# A nanobody against a CENP-V/GFA domain protein

The site on this CENP-V/GFA domain-containing protein from Gammaproteobacteria posed a problem of mixed chemistry. Aromatic side chains lay among polar loops and charges of both signs, so a binder had to cover nonpolar surface while satisfying polar groups nearby.

Target sequence: MKGQCHCGNVKLEIPEVTETGTSCNCSVCSRYGAIWGYFTKADVTLTIGDGGLSSYCYGDKSISFNFCKVCGGLTHYSSTTHGAGERLAVNYRMFGPDVLEQIRIRHFDGAATWKYLD

Starting nanobody: QVQLQESGGGVVGPGGSLRLACAFSGRGFEYYSMAWFRQTPGEERDFVAAISPSGDTTSYGDFVEGRFTITRDNAKNTVNLQMNFLKPEDTADYYCAAKSRSTPDPAEIYWGQGTQVTVSS

All structures and outcomes here were computed, and none was measured by experiment. Numbering is sequential along each chain, with no antibody scheme applied.

Initially, the binder's CDR3 made most of the contacts. Its Ser100 and Ser102 hydrogen-bonded to target Asp60, Pro104 and Pro106 packed against aromatic residues, and Asp105 paired with target Arg87. Several binder residues, including Ile109, met target Trp114. Each mutant was made from the baseline, the best design up to that point.

## Ser102→Arg and Ile109→Tyr

The predicted change in binding for Ser102→Arg with Ile109→Tyr was a large decrease. Ser102 had hydrogen-bonded to target Asp60 and the Tyr58 backbone, while Ile109 had rested on target Phe108 and Trp114. The mutant could not be placed reliably, perhaps because one or both replacements were too bulky.

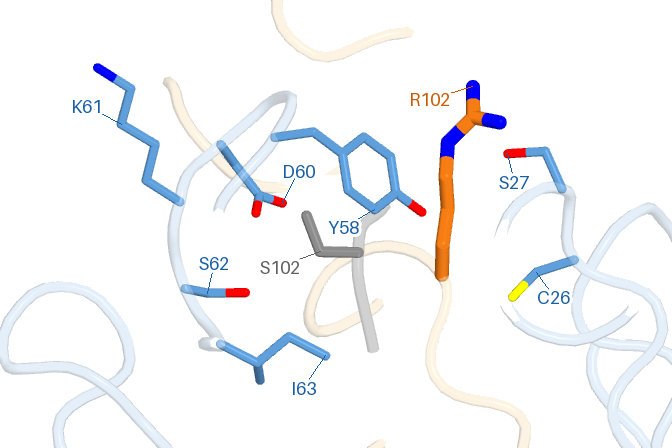
Ser102→Arg overlaid on the baseline pose near target Tyr58, Asp60 and Ile63, with the old side chain gray, the new one orange and target residues blue. Each close-up shows one of several predicted models, with close polar atoms joined by dashes; a bond that most other predictions lack is treated as absent in the text.

## Ser33→Arg, Ser100→Asn and Pro104→Ser

Predicted binding was diminished by Ser33→Arg, Ser100→Asn and Pro104→Ser, and no dependable pose emerged. Ser33 had touched target Trp114, and Ser100 had bonded to target Asp60 and Ser62. Pro104 had nestled among target Cys24, Cys29, Trp36 and Tyr77, where serine would plausibly offer less nonpolar surface and less rigidity.

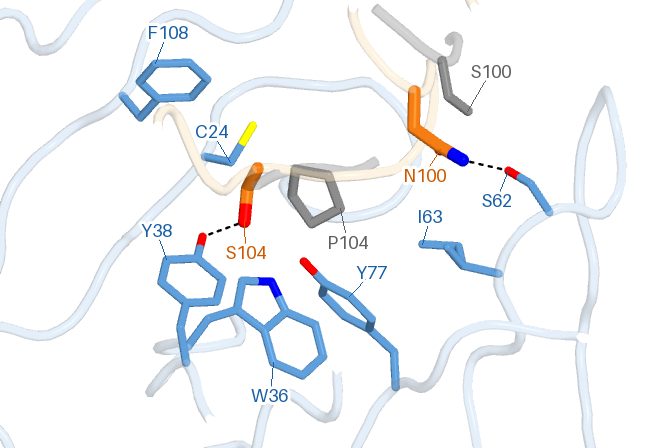
Pro104→Ser and Ser100→Asn with target Trp36, Tyr38, Ser62 and Tyr77.

## Tyr31→Trp, Lys99→Tyr and Glu108→Pro

With Tyr31→Trp, Lys99→Tyr and Glu108→Pro, modelled affinity was similar to the baseline's. Trp31 lost the tyrosine's contacts with target Asp60 and His82, Tyr99 still packed on target Trp114, and Pro108 made no lasting contact. The pose shifted: binder Tyr32 gained a hydrogen bond to target Asp60, while binder Ala35 and Phe37 left Trp114. Gains and losses apparently cancelled, and the baseline was retained.

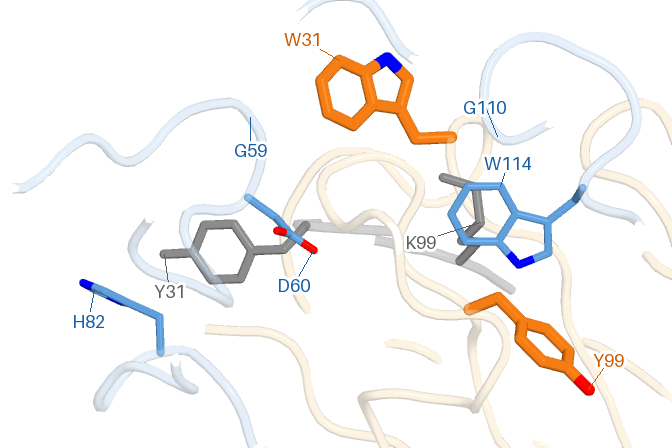
Lys99→Tyr and Tyr31→Trp with target Asp60, His82 and Trp114.

## Pro104→Arg and Ile109→Arg

The mutant carrying Pro104→Arg and Ile109→Arg was predicted to bind less tightly, and its placement was uncertain. Both original residues had lain against target aromatics, including Tyr77 and Phe108 respectively. Long, charged side chains may have been hard to accommodate there.

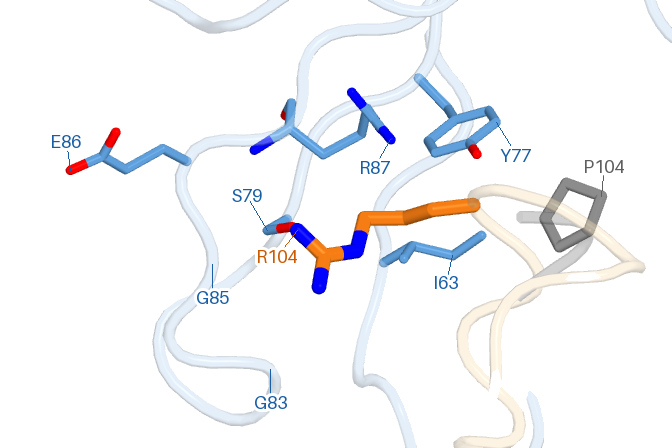
Pro104→Arg overlaid on the baseline pose near target Ile63, Tyr77 and Arg87.

## Arg101→Val, Thr103→Ser and Glu108→Asp

Together, Arg101→Val, Thr103→Ser and Glu108→Asp greatly strengthened predicted binding. Val101 only grazed target Tyr58, giving up a backbone hydrogen bond to target Asp60. Ser103 packed on target Ile63, which threonine had merely brushed, and Asp108 made no stable contact.

Nearby, binder Asp105 gained a hydrogen bond to target Tyr77, Ser102 met target Gly59, and Pro104 traded contacts with target Cys24, Trp36 and Tyr38 for Phe65. The smaller side chains may have let the loop settle better. This mutant became the baseline.

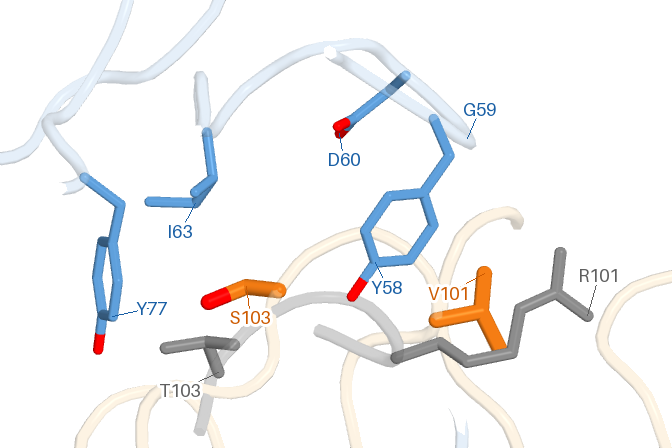
Thr103→Ser and Arg101→Val with target Tyr58, Asp60, Ile63 and Tyr77.

## Ser103→Tyr and Ile109→Tyr

According to the model, Ser103→Tyr with Ile109→Tyr lowered affinity sharply, leaving no credible pose. Aromatic rings replaced a small residue against target Ile63 and an aliphatic one against target Phe108 and Trp114. Either could have crowded the interface.

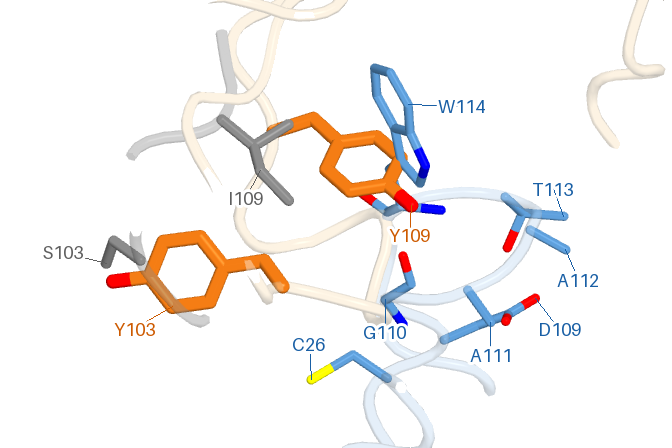
Ser103→Tyr and Ile109→Tyr overlaid on the baseline pose near target Cys26, Thr113 and Trp114.

## Val101→Leu, Ser103→Tyr and Asp105→Leu

The computed effect of Val101→Leu, Ser103→Tyr and Asp105→Leu was a large loss of binding, with no reliable placement. Leucine could reproduce neither Asp105's salt bridge to target Arg87 nor its hydrogen bond to target Tyr77. Added bulk at the other two positions may also have contributed.

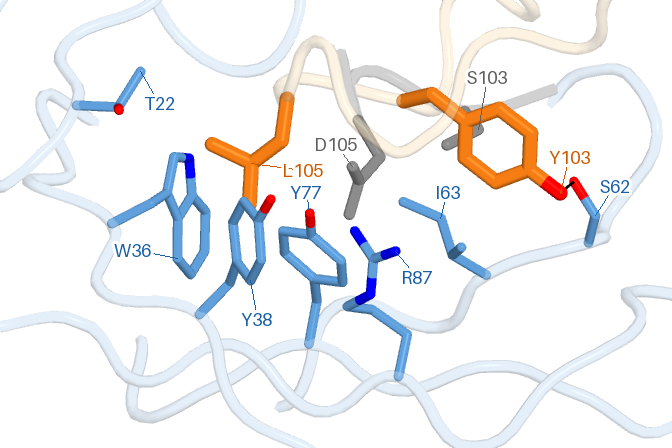
Asp105→Leu and Ser103→Tyr with target Ile63, Tyr77 and Arg87.

## Thr57→Ser, Val101→Arg and Ser103→Thr

Modelled binding was greatly diminished by Thr57→Ser, Val101→Arg and Ser103→Thr. Binder position 57 made no sustained contact in either form. Arg101 formed a backbone hydrogen bond to target Tyr58 and Thr103 still packed on target Ile63, while binder Ser102 lost target Gly59. These contacts hardly explained so large a drop. Because two edits restored starting residues, the result suggested that Val101, Ser103 or both underlay the earlier gain.

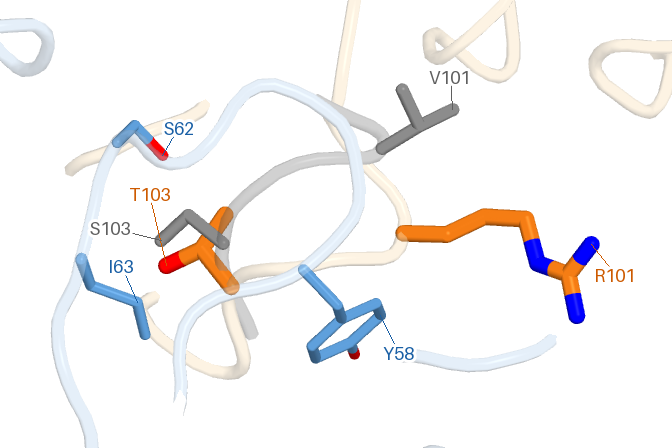
Ser103→Thr and Val101→Arg with target Tyr58, Ser62 and Ile63.

## Ala98→Trp, Pro106→Val and Ile109→Ala

With Ala98→Trp, Pro106→Val and Ile109→Ala, expected affinity was far below the baseline's, and the pose was unresolved. Ala98 had skimmed target Trp114, Pro106 had lain on target Tyr38 and Phe108, and Ile109 had covered Phe108 and Trp114. Adding bulk, freeing the backbone and trimming a side chain probably spoiled the fit to this aromatic patch.

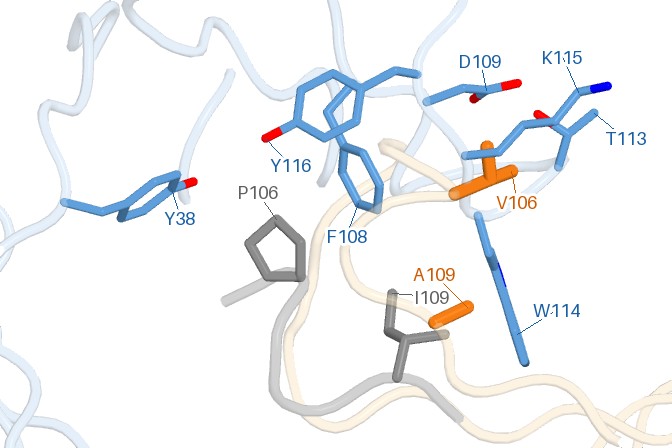
Pro106→Val and Ile109→Ala overlaid on the baseline pose near target Tyr38, Phe108 and Trp114.

## Tyr31→Lys and Ser102→Phe

The mutant with Tyr31→Lys and Ser102→Phe was predicted to bind much less tightly. Tyr31 had packed on target Gly59 and Asp60, whereas lysine scarcely reached Asp60 despite its opposite charge. Phe102 packed along target Tyr58, Gly59 and Asp60 but lost the serine's hydrogen bonds to Asp60. Covering that carboxylate without bonding to it was probably costly.

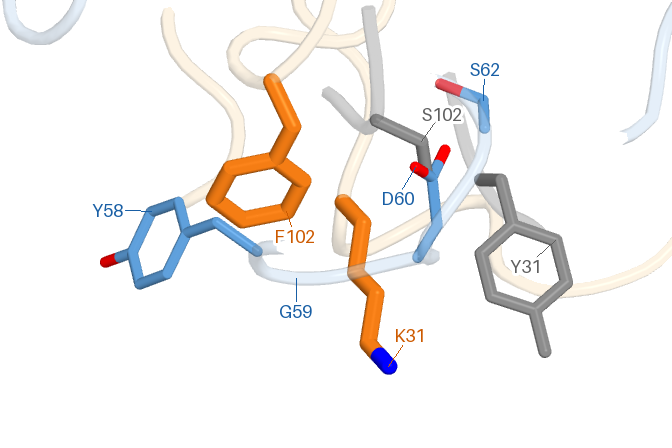
Ser102→Phe and Tyr31→Lys with target Tyr58, Gly59 and Asp60.

## Val101→Ile, Asp105→Asn and Ile109→Thr

Val101→Ile, Asp105→Asn and Ile109→Thr greatly weakened computed binding, and no convincing pose remained. Val101 had made only glancing contact. Asparagine kept the shape of Asp105 but not the charge that paired with target Arg87, and threonine offered less nonpolar surface to target Phe108 and Trp114. Either change could have mattered.

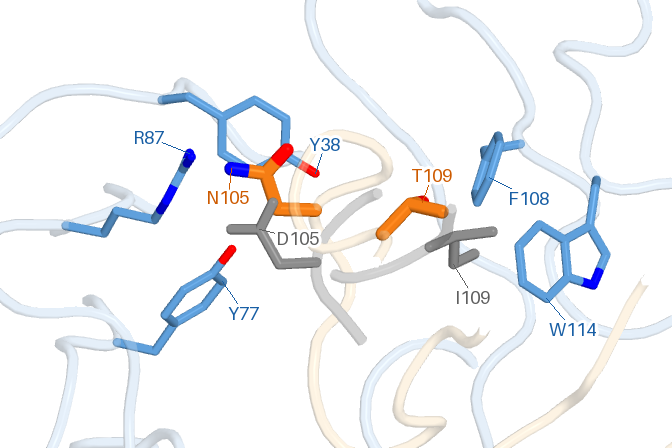
Asp105→Asn and Ile109→Thr with target Tyr77, Arg87, Phe108 and Trp114.

## Tyr31→Lys, Ala107→Leu and Ile109→Tyr

In the model, Tyr31→Lys, Ala107→Leu and Ile109→Tyr lowered affinity steeply and left the placement in doubt. The edits removed a ring from target Gly59 and Asp60, enlarged a nonpolar residue beside target Arg87, and again replaced the isoleucine on target Phe108 and Trp114. Their separate costs could not be distinguished.

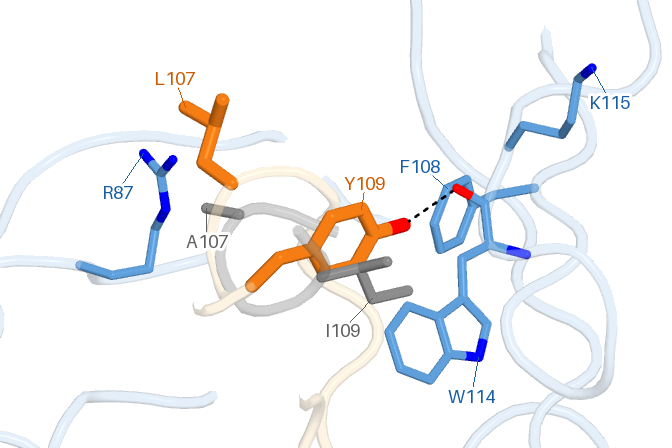
Ile109→Tyr and Ala107→Leu with target Arg87, Phe108 and Trp114.

## Ser33→Asp, Val101→Ala and Ser103→Ala

The predicted change for Ser33→Asp, Val101→Ala and Ser103→Ala was a large decrease in binding. Asp33 pressed a charge against target Trp114, Ala101 made only faint contacts, and Ala103 nearly lost target Ile63. Although binder Ser102 was unedited and gained packing on Ile63, it lost its hydrogen bonds to target Asp60. Smallness alone apparently did not hold the loop in place.

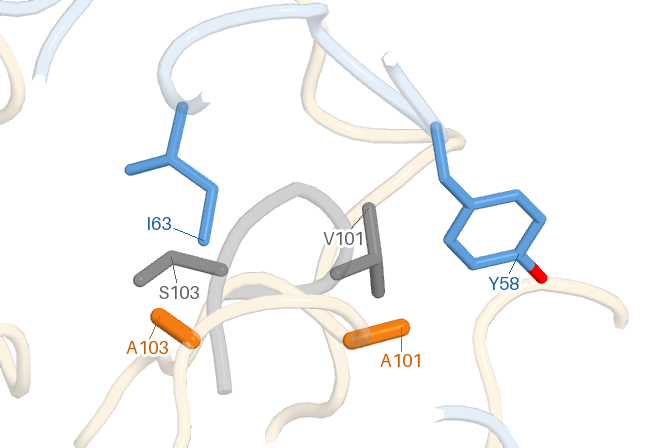
Ser103→Ala and Val101→Ala with target Tyr58 and Ile63.

## Ala35→Leu and Ser100→Arg

Predicted binding was enhanced by Ala35→Leu with Ser100→Arg. Ser100 had no persistent contact in the baseline, whereas arginine packed on target Asp60 and Ser62 and formed a salt bridge with Asp60. Leu35 only brushed target Ala112, and binder positions 35, 37 and 97 lost their packing on target Trp114.

Binder Ser102 exchanged its bond to the target Asp60 backbone for one to Ser62, and Pro106 gained a backbone hydrogen bond to target Trp114. The salt bridge was a plausible source of the gain, though it was not tested alone. Both edits entered the baseline.

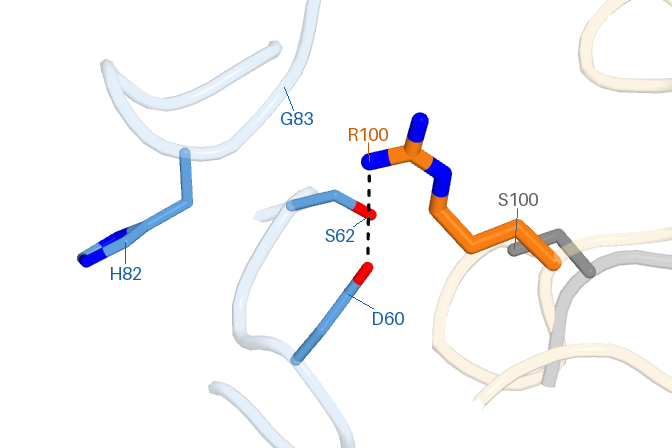
Ser100→Arg with target Asp60, Ser62 and His82.

## Ser102→Phe, Ser103→Trp and Pro106→Lys

With Ser102→Phe, Ser103→Trp and Pro106→Lys, modelled affinity was much lower than the baseline's, and no trustworthy pose was found. Phenylalanine lacked the hydroxyl that had bonded to target Asp60 and Ser62, tryptophan probably crowded target Ile63, and lysine replaced a rigid ring against target Tyr38 and Phe108.

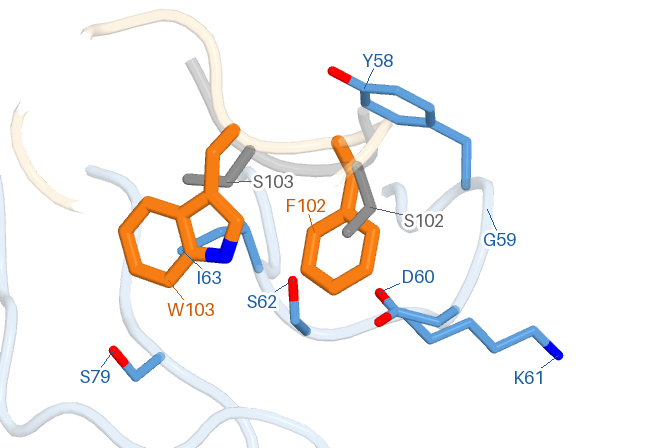
Ser103→Trp and Ser102→Phe overlaid on the baseline pose near target Asp60, Ser62 and Ile63.

## Ala50→Met, Lys99→Arg and Ala107→Glu

The mutant bearing Ala50→Met, Lys99→Arg and Ala107→Glu was predicted to bind more tightly. Met50 reached target Ala112 from CDR2, where alanine had made no firm contact. Arg99 kept the packing on target Trp114, whose ring suits a flat guanidinium group. Glu107 turned a marginal contact with target Arg87 into a salt bridge. The additions seemed to extend the interface without disturbing it, and all three were carried forward.

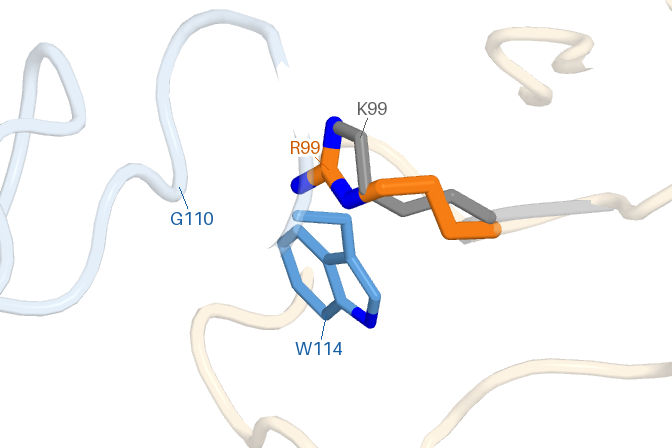
Lys99→Arg with target Gly110 and Trp114.

## Tyr31→Phe, Arg100→Lys and Ser103→Gln

Tyr31→Phe, Arg100→Lys and Ser103→Gln weakened predicted binding severely, and the mutant could not be positioned with confidence. Phe31 kept the ring that had met target Gly59 and Asp60, and Lys100 kept the charge that had paired with Asp60. The missing hydroxyl or guanidinium may have mattered, as may glutamine's bulk beside target Ile63.

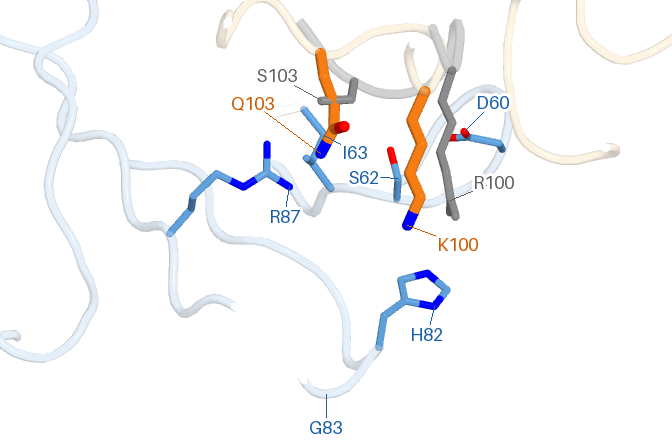
Arg100→Lys and Ser103→Gln with target Asp60, Ser62 and Ile63.

## Tyr31→Glu, Asp105→Trp and Pro106→Asp

By the model's estimate, Tyr31→Glu, Asp105→Trp and Pro106→Asp lowered affinity greatly, with no secure pose. Glutamate risked repelling target Asp60, tryptophan removed a charged partner of target Arg87, and aspartate put a charge where proline had met target Tyr38 and Phe108. Any of these could have contributed.

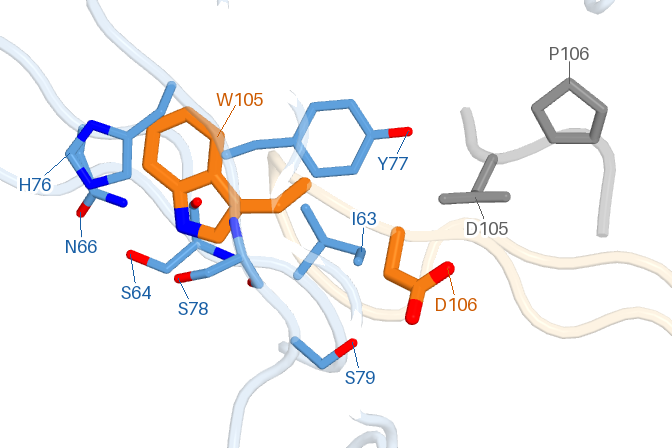
Asp105→Trp and Pro106→Asp overlaid on the baseline pose near target Ile63, Tyr77 and Ser79.

## The final design

The best design was the baseline established by Ala50→Met, Lys99→Arg and Ala107→Glu, which also carried Ala35→Leu, Ser100→Arg, Arg101→Val, Thr103→Ser and Glu108→Asp. It was predicted, with a confident interface, to bind far better than the starting nanobody.

Final sequence: QVQLQESGGGVVGPGGSLRLACAFSGRGFEYYSMLWFRQTPGEERDFVAMISPSGDTTSYGDFVEGRFTITRDNAKNTVNLQMNFLKPEDTADYYCAARRVSSPDPEDIYWGQGTQVTVSS

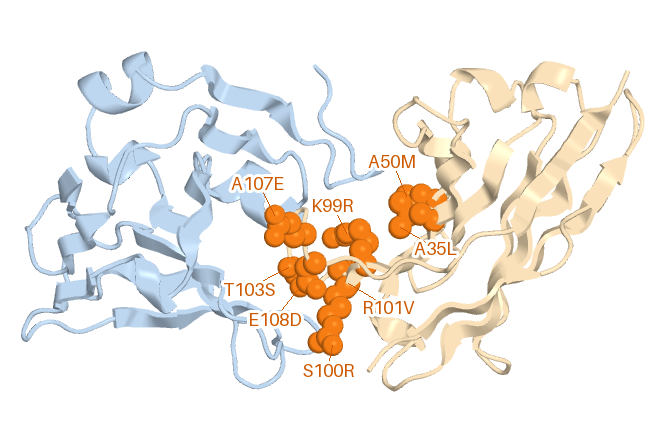
The final complex, with the target pale blue, the binder pale orange and side chains that differ from the start as orange spheres.

## What the target asked of a binder

The predictions favored a compact CDR3 tip flanked by complementary charges. Binder Arg100 and the hydroxyl of Ser102 served target Asp60 and Ser62, while Asp105 and Glu107 served target Arg87. Ser103 fitted against target Ile63, with Val101 nearby. Rigid, nonpolar Pro104 and Pro106 suited target Phe65, Tyr77, Tyr38 and Phe108, and Arg99 and Ile109 covered target Trp114.

Outside CDR3, binder Tyr31 lay on target Gly59 and Asp60, and Met50 on target Ala112. The framework also took part, including a salt bridge from binder Asp46 to target Lys115.

The predictions disfavored mutants that enlarged binder positions 102 or 103, removed the charge at 105, or replaced Ile109 or either tip proline. Because every edit came with others, these preferences remained inferences from combinations.